Scientist: We have a 67-residue minibinder against the flagellar biosynthesis repressor FlbT from Sphingomonadales.

The target sequence is: MTLRISLRPGEKVIVNGAVLSAVGRTELAVESKAAILRGREIMSPAEADTPARLLYFHTMMAYIDAESSEAHQDRIIEALRNVSALLRTPEASVATMSFARNVAAMQYYRALGDCRQLMRLEDELLADAQPEQAA

The starting binder is: SKEELIRISNHAYKLRVKYVRMFVAHIFKTIGSGMSPRKKRERLEELDRLIVESYNIHYKAYYLAKQ

Predicted complex (target, then binder):
């Protein structure tokens, strides 16, 4: 499977944990299997302000920052606890179970997808708690 | 009774959360360890069964308690 990646100047891509920034307009062909994160899939520290976003962020960082991966792994365990405490429905349970299985299978892109599902459920819960402000 | 269903649901939920965390912690702790690939896999399979069982109990009790 060959994936093509087009990057505008300043856009970032993560390839197998390495962070690349495009200096100019660049096209890349990924000729072998690799873990790829692009553009909006890369979460900044400032965005990681909820339990589900912290789960996403530390999972991403444990993947790309091998030097500090143990600290991020501990944060993942903490975030799983906090997400589970906040989101107690069967739908949220399925997403956390899927997350764990994807991490075990080294399918980090899918694990980050499970985190996005948890973020959606989290956003729905918070919007219900403050509907006047969400309007 | 509804009280018993709530108790069962809460207990199953706590177990599921514990087993999911243990599952992920086991993956992290065994990276580069001396544990055999077979033992690593067997432990993960055991935890996965516990996760599924506790999820099923939580799910059933959760829905029944809401009725």
């Amino acid at each position: 499977m060959t994936l093509r990646i087009s990057l505008r100047p300043g856009e970032k891509v993560i390839v197998n944990g390495a962070v690349l920034s495009a200096v100019g307009r660049t096209e890349l062909a990924v000729e072998s299997k690799a873990a790829i994160l692009r553009g909006r899939e890369i979460m900044s520290p400032a965005e990681a302000d909820t339990p589900a976003r912290l789960l996403y962020f530390h999972t991403m960082m444990a993947y790309i920052d091998a030097e500090s991966s143990e600290a991020h792994q501990d944060r993942i365990i903490e975030a799983l606890r906090n997400v589970s405490a906040l989101l107690r429905t069967p739908e949220a349970s399925v997403a956390t179970m899927s997350f764990a299985r994807n991490v075990a299978a080294m399918q980090y892109y899918r694990a980050l997808g499970d985190c996005r599902q948890l973020m959606r459920l989290e956003d729905e819960l918070l919007a219900d708690a403050q509907p006047e402000q969400a309007a | 009774s509804k009280e018993e269903l709530i108790r069962i649901s809460n207990h199953a939920y706590k177990l599921r959360v514990k087993y999911v965390r243990m599952f992920v912690a086991h993956i992290f702790k065994t990276i580069g360890s001396g544990m055999s690939p077979r033992k690593k896999r067997e432990r993960l399979e055991e935890l996965d069964r516990l996760i599924v069982e506790s999820y099923n109990i939580h799910y059933k009790a959760y829905y029944l308690a809401k009725q």

How does it sit?

Colleague: Every structure and binding change here comes from a model's prediction, with nothing measured. Two binder helices lie against a mostly helical surface. On the first, Tyr13, Arg16 and Val17 meet the target around Ser84 and Ser93, while Phe23, Val24, Ile27 and Phe28 cover a patch including Ile77, Leu80, Ala100 and Val103. The second runs past the target's Pro90 and Met97, and its Asp48 forms a salt bridge with target Arg101. The best design so far serves as the template for each mutant.

Scientist: Take arginine 16 to tyrosine with phenylalanine 28 to valine. Arg16 hydrogen-bonds to the target's Ser93 and Thr96, and Phe28 rests against its Gln73, Ile76, Ile77 and Val103. What happens?

Colleague: The mutant underperforms in silico. The model cannot place it reliably, so there are no new contacts to interpret, and neither substitution can be singled out.

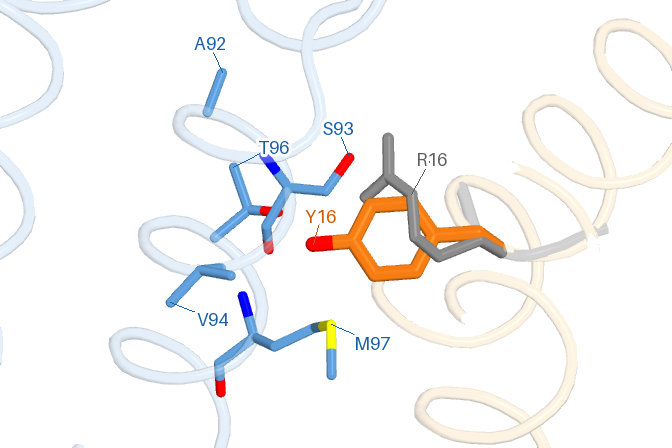
Arginine 16 to tyrosine is overlaid on the earlier pose near target Ser93 and Thr96, with the old side chain gray, the new one orange and target residues blue. Only one of the repeated predictions is pictured each time, with dashes for its possible hydrogen bonds; the text follows the consensus of the predictions, so the two can differ.

Scientist: What about isoleucine 31 to histidine? Ile31 sits in a binder loop and only grazes target Gln73.

Colleague: Predicted affinity is higher, and this becomes the template. His31 makes no consistent contact with the target, so the contacts leave the gain unexplained.

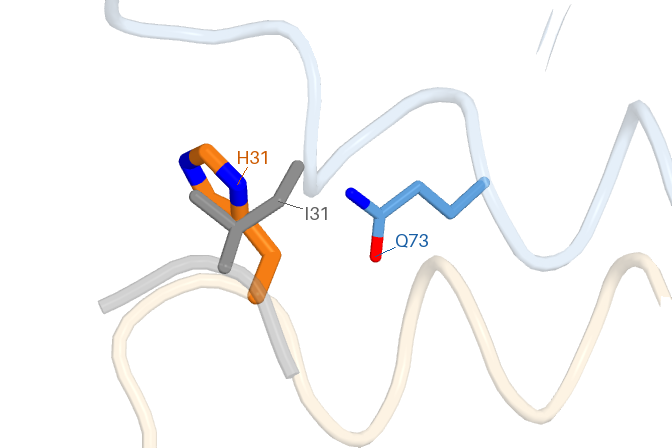
Isoleucine 31 to histidine is shown with target Gln73.

Scientist: On the first helix, Arg21 lies against the target's Arg81. How does arginine 21 to leucine fare?

Colleague: The modelled interaction gets much stronger, and Leu21 is kept. It nestles against target Leu80 and Arg81. The likely benefit is removing repulsion between two positive charges, while leucine also suits the nonpolar parts of those side chains.

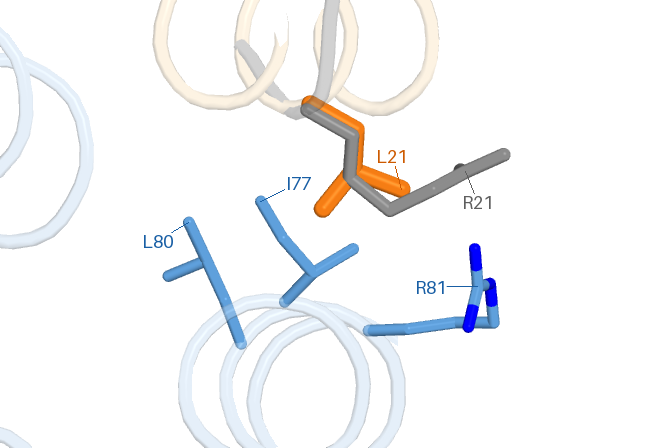
Arginine 21 to leucine appears beside target Ile77, Leu80 and Arg81.

Scientist: Consider lysine 14 to aspartate with tyrosine 59 to alanine. Lys14, on the first helix, has no stable partner, and Tyr59, on the second, touches target Pro90.

Colleague: This mutant is more likely to bind, by the model, and both substitutions carry forward. Asp14 forms a salt bridge with target Arg88, while Ala59 still touches Pro90. The new charge pair is a plausible reason, though its effect is not isolated.

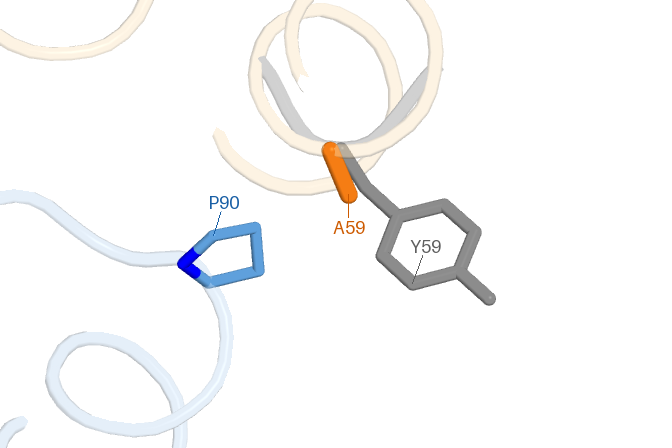
Tyrosine 59 to alanine is shown with target Pro90.

Scientist: And valine 17 to leucine with phenylalanine 23 to arginine, both on the first helix? Val17 meets target Ser84, and Phe23 covers target Ala100 and Ala104.

Colleague: Predicted affinity is far lower. Leu17 still meets Ser84, but Arg23 only skims the alanines and target Arg101. Other binder residues gain contact with target Met106 but lose a hydrogen bond to Ser93 and packing against Leu80 and Val103. A positive charge may fit poorly over alanines beside an arginine, though Leu17 could share the blame.

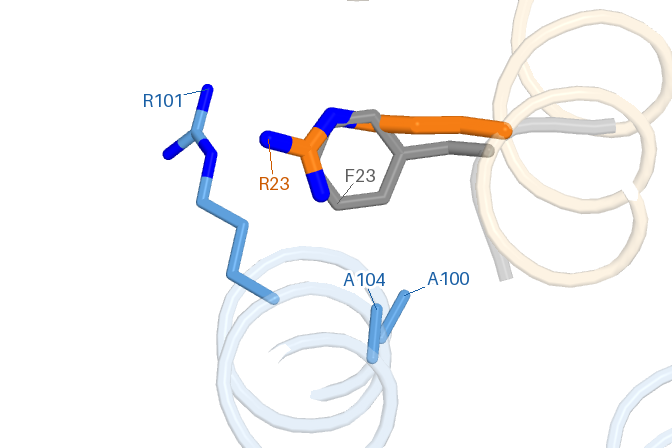
Phenylalanine 23 to arginine appears near target Ala100, Arg101 and Ala104.

Scientist: On the second helix, Tyr55 spans the target's Pro90, Ser93, Val94 and Met97. What does tyrosine 55 to isoleucine do?

Colleague: It is inferior by the score. Ile55 keeps Ser93 and Met97 but loses Pro90 and Val94, suggesting that a short, branched side chain covers this stretch less well than a ring.

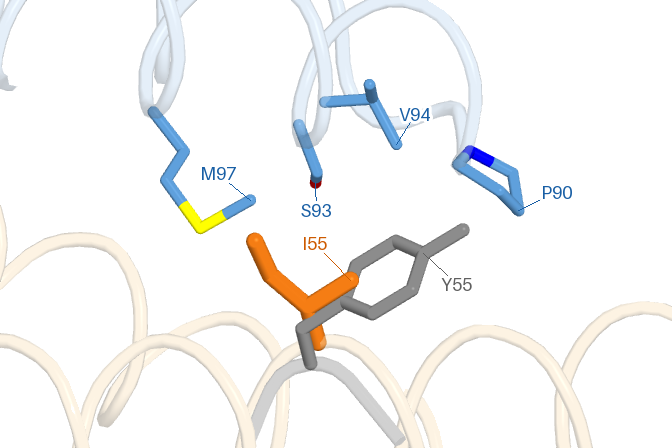
Tyrosine 55 to isoleucine is shown among target Pro90, Ser93, Val94 and Met97.

Scientist: Suppose we change phenylalanine 28 to isoleucine, replacing the ring that lies against target Gln73, Ile76, Ile77 and Val103.

Colleague: The modelled interaction gets much weaker. Ile28 reaches only Gln73 and Ile77, and binder Val24 loses touch with target Ile77 and Leu80. Being hydrophobic is apparently insufficient here without the ring's reach.

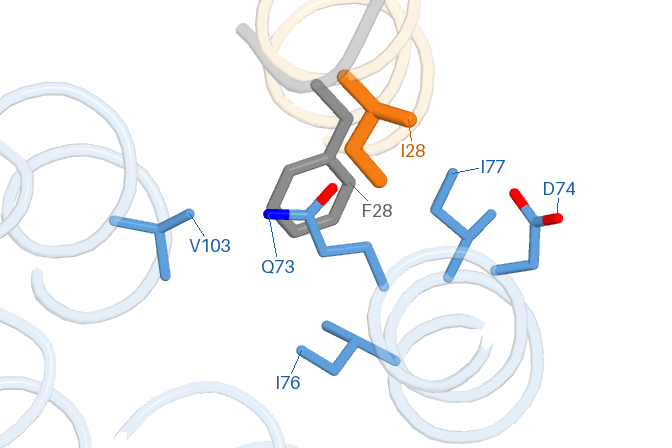
Phenylalanine 28 to isoleucine appears with target Gln73, Ile76, Ile77 and Val103.

Scientist: Tyr62, on the second helix, leans on the target's Thr89 and Pro90. How about tyrosine 62 to isoleucine?

Colleague: By the model, that mutant is far less likely to bind. Ile62 finds no lasting contact, and binder Tyr63 also loses Pro90. The larger ring probably helps seat this end of the helix.

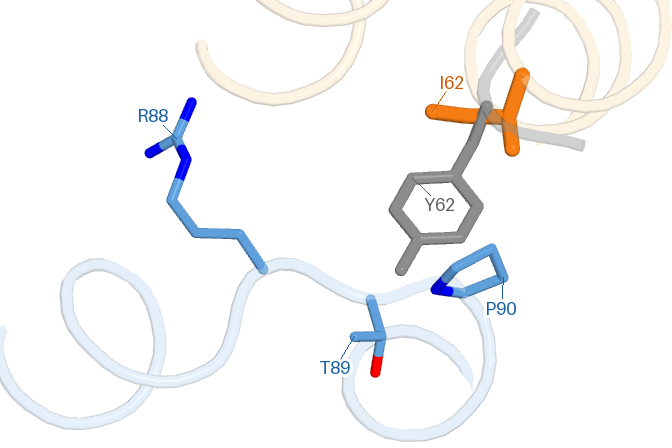
Tyrosine 62 to isoleucine is shown near target Arg88, Thr89 and Pro90.

Scientist: What if phenylalanine 28 to histidine accompanies tyrosine 62 to isoleucine? That alters the rings at the target's Ile77 patch and at its Pro90.

Colleague: The pair underperforms badly in silico. His28 touches and hydrogen-bonds to target Gln73 but leaves the hydrophobic residues. Ile62 touches Pro90 this time, though binder Tyr63 again loses it. Binder Tyr55 also loses target Met97, while Phe23 gains target Arg101. Ile62 is very costly alone, so the share due to His28 is uncertain.

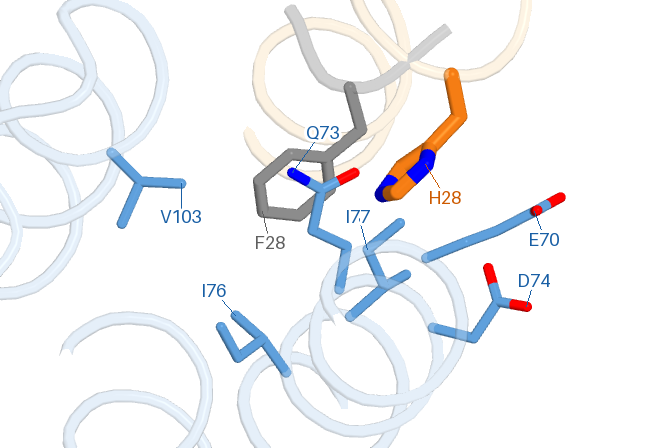
Phenylalanine 28 to histidine appears among target Gln73, Ile76, Ile77 and Val103.

Scientist: Arg16 still hydrogen-bonds to target Ser93 and Thr96. What comes of arginine 16 to phenylalanine?

Colleague: It outperforms the template in silico and replaces it. Phe16 lies against the target's Ser93, Thr96 and Met97, and binder Val20 now meets Thr96. Binder Ile27 loses target Val103, and His58 loses a hydrogen bond to the target's Arg88 backbone. Broader packing seems to outweigh these losses.

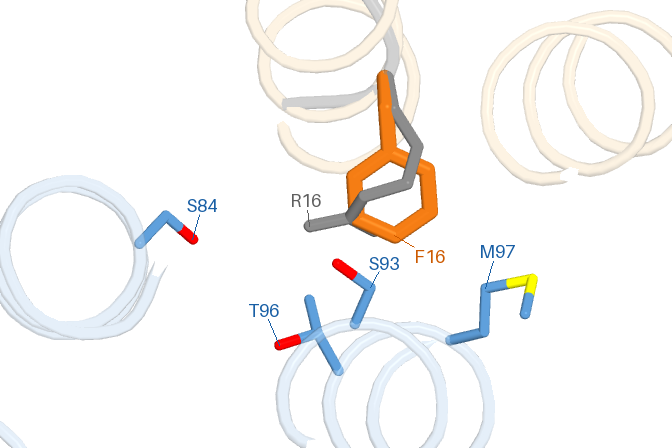
Arginine 16 to phenylalanine is shown with target Ser93, Thr96 and Met97.

Scientist: With that ring against Ser93, Thr96 and Met97, what about phenylalanine 16 to tyrosine?

Colleague: Predicted affinity is about the same, so Phe16 stays. Tyr16 hydrogen-bonds to Thr96 and the backbone of Ser93 and Met97, while binder Val20 loses Thr96. The new bonds may only repay the cost of taking polar groups out of water.

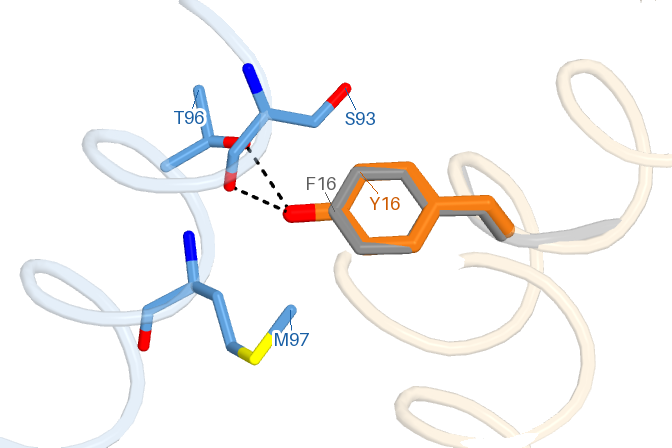
Phenylalanine 16 to tyrosine appears beside target Ser93, Thr96 and Met97.

Scientist: Take serine 1 to asparagine with histidine 26 to phenylalanine. Neither Ser1, at the binder's tip, nor His26, on its first helix, has a regular target contact.

Colleague: The mutant ties with the template by the score and is not kept. Neither new residue engages the target, which probably explains the tie.

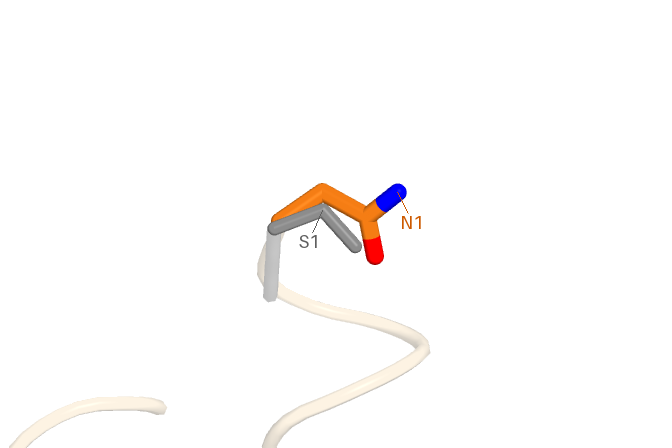
Serine 1 to asparagine is shown with no target residue near enough to draw.

Scientist: Now pair tyrosine 13 to tryptophan with tyrosine 55 to isoleucine. Tyr13 hydrogen-bonds to the target backbone at Ser84 and Leu87 and touches Ser84 and Arg88. Tyr55 covers the target from Pro90 to Met97.

Colleague: The modelled interaction is essentially unchanged, and the template stays. Trp13 keeps the Ser84 bond and extends its packing to target Leu87, Thr89 and Ser93, and binder His58 regains its backbone bond. Ile55 again misses Pro90 and Val94. Tryptophan may offset that loss, although the template has also changed since Ile55 was tried alone.

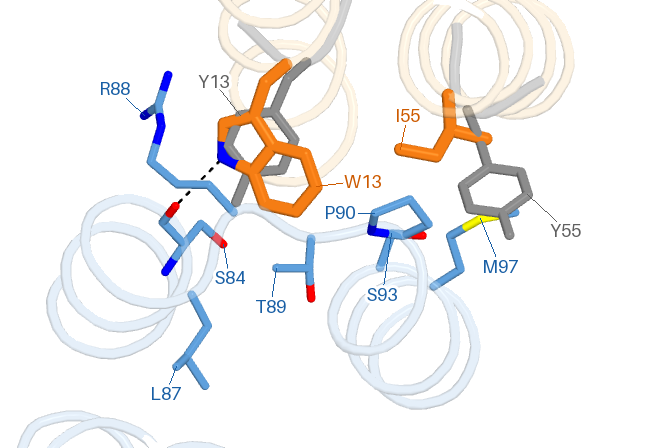
Tyrosine 13 to tryptophan and tyrosine 55 to isoleucine appear with target Ser84, Arg88, Pro90, Ser93 and Met97.

Scientist: What of leucine 21 to threonine with isoleucine 51 to tyrosine? Leu21 contacts target Leu80 and Arg81, and Ile51, on the second helix, contacts target Met97.

Colleague: They perform about as well as the template in silico, and neither is adopted. Thr21 retains only Arg81. Tyr51 keeps Met97 and hydrogen-bonds to target Arg101, while binder Ile27 recovers Val103. Gains and losses may cancel, or an uncharged residue may be all that position 21 needs.

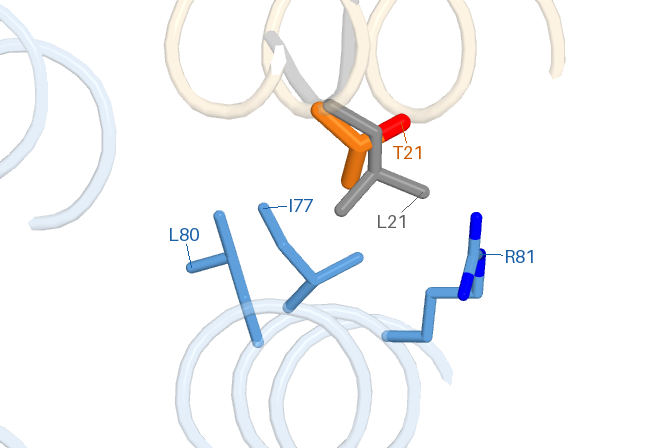
Leucine 21 to threonine is shown near target Ile77, Leu80 and Arg81.

Scientist: How does tyrosine 55 to histidine fare, where the old ring meets target Pro90, Ser93, Val94 and Met97?

Colleague: It is about equally likely to bind, by the model, so Tyr55 remains. His55 keeps Pro90 and Met97 and hydrogen-bonds to Ser93. Binder Val20, Ile27 and His58 pick up target Leu80, Val103 and Arg88, respectively. A smaller ring that still reaches Pro90 appears adequate.

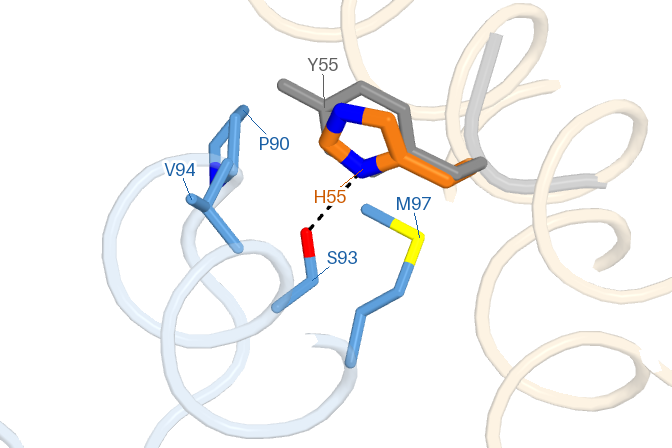
Tyrosine 55 to histidine appears among target Pro90, Ser93, Val94 and Met97.

Scientist: Val17 rests on target Ser84. What happens with valine 17 to serine?

Colleague: Predicted affinity hardly moves, and Val17 stays. Ser17 only brushes Ser84, so that contact probably contributes little.

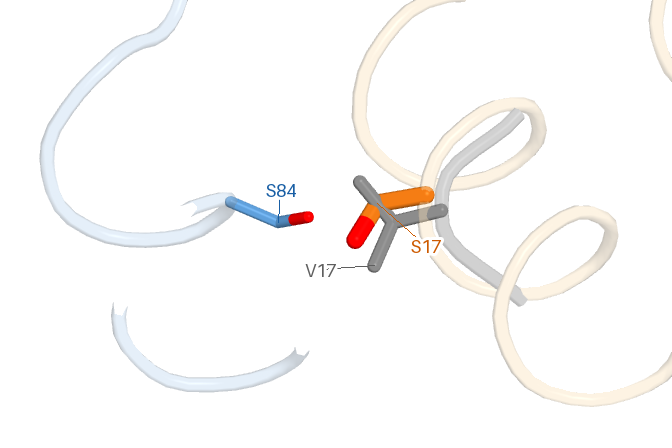
Valine 17 to serine is shown beside target Ser84.

Scientist: And tyrosine 13 to leucine? Tyr13 has its backbone bonds to target Ser84 and Leu87 and lies along Arg88.

Colleague: The two are about level by the score, leaving the template as it is. Leu13 touches only Arg88, which suggests those hydrogen bonds are dispensable.

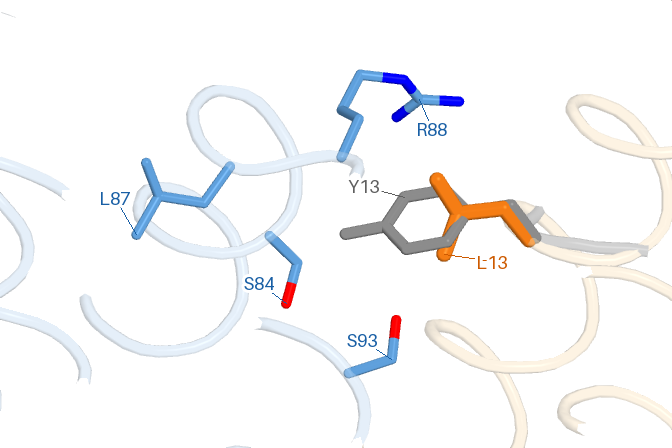
Tyrosine 13 to leucine appears with target Ser84, Leu87 and Arg88.

Scientist: Consider tyrosine 55 to phenylalanine with histidine 58 to phenylalanine. Both old residues touch target Pro90 from the second helix, and Tyr55 also reaches Ser93, Val94 and Met97.

Colleague: The modelled interaction holds steady, and neither substitution is carried forward. Phe55 keeps the same partners, Phe58 meets target Thr89 and Pro90, and binder Ile27 regains Val103. The hydroxyl at position 55 looks unnecessary, at least in this pairing.

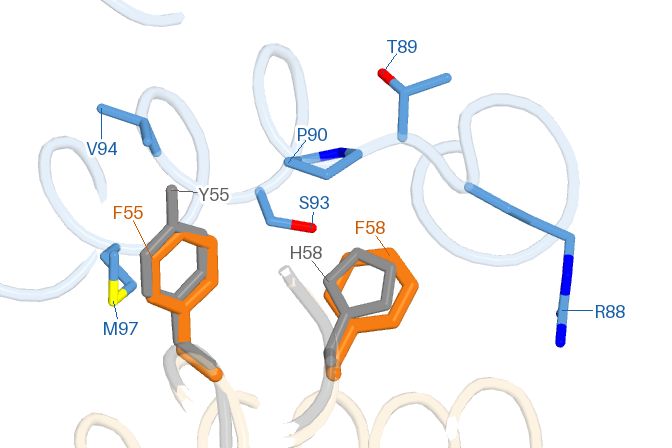
Tyrosine 55 to phenylalanine and histidine 58 to phenylalanine are shown with target Thr89, Pro90, Ser93, Val94 and Met97.

Scientist: Which design ranks highest overall?

Colleague: The template carrying Asp14, Phe16, Leu21, His31 and Ala59. Its predicted affinity is far higher than the starting design's, and the model is confident about its interface.

Its sequence is: SKEELIRISNHAYDLFVKYVLMFVAHIFKTHGSGMSPRKKRERLEELDRLIVESYNIHAKAYYLAKQ

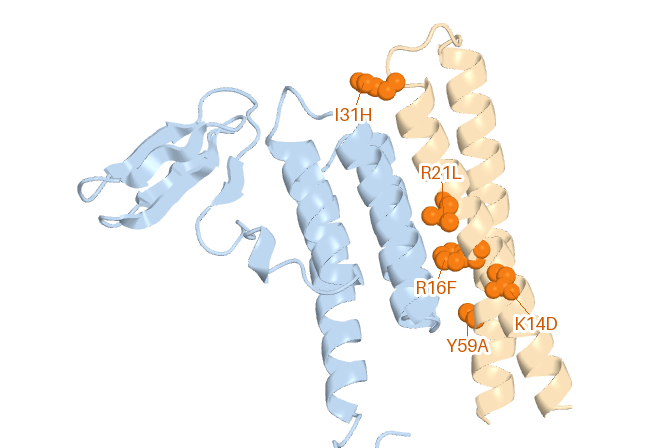
The final complex shows the target in pale blue and the binder in pale orange, with side chains that differ from the start as orange spheres.

Scientist: So what does this target want from a binder?

Colleague: The predictions favor aromatic rings at several binder positions: phenylalanine at 28 against the target's Ile76, Ile77 and Val103, tyrosine at 62 against its Thr89 and Pro90, phenylalanine or tyrosine at 16 by its Ser93 and Met97, and a ring at 55 bridging its Pro90 and Met97. They also favor an uncharged residue such as leucine at 21, opposite target Arg81. Aspartate at 14 near target Arg88 and phenylalanine at 23 over the target's alanines look useful, though that evidence comes from paired substitutions. Binder positions 13 and 17 tolerate smaller side chains.

The predictions argue against positive charges facing target Arg81 and possibly Arg101, and against trading the rings at 28, 62 or, less severely, 55 for short, branched side chains. On this surface, they generally reward broad packing and compatible charges more than extra hydrogen bonds.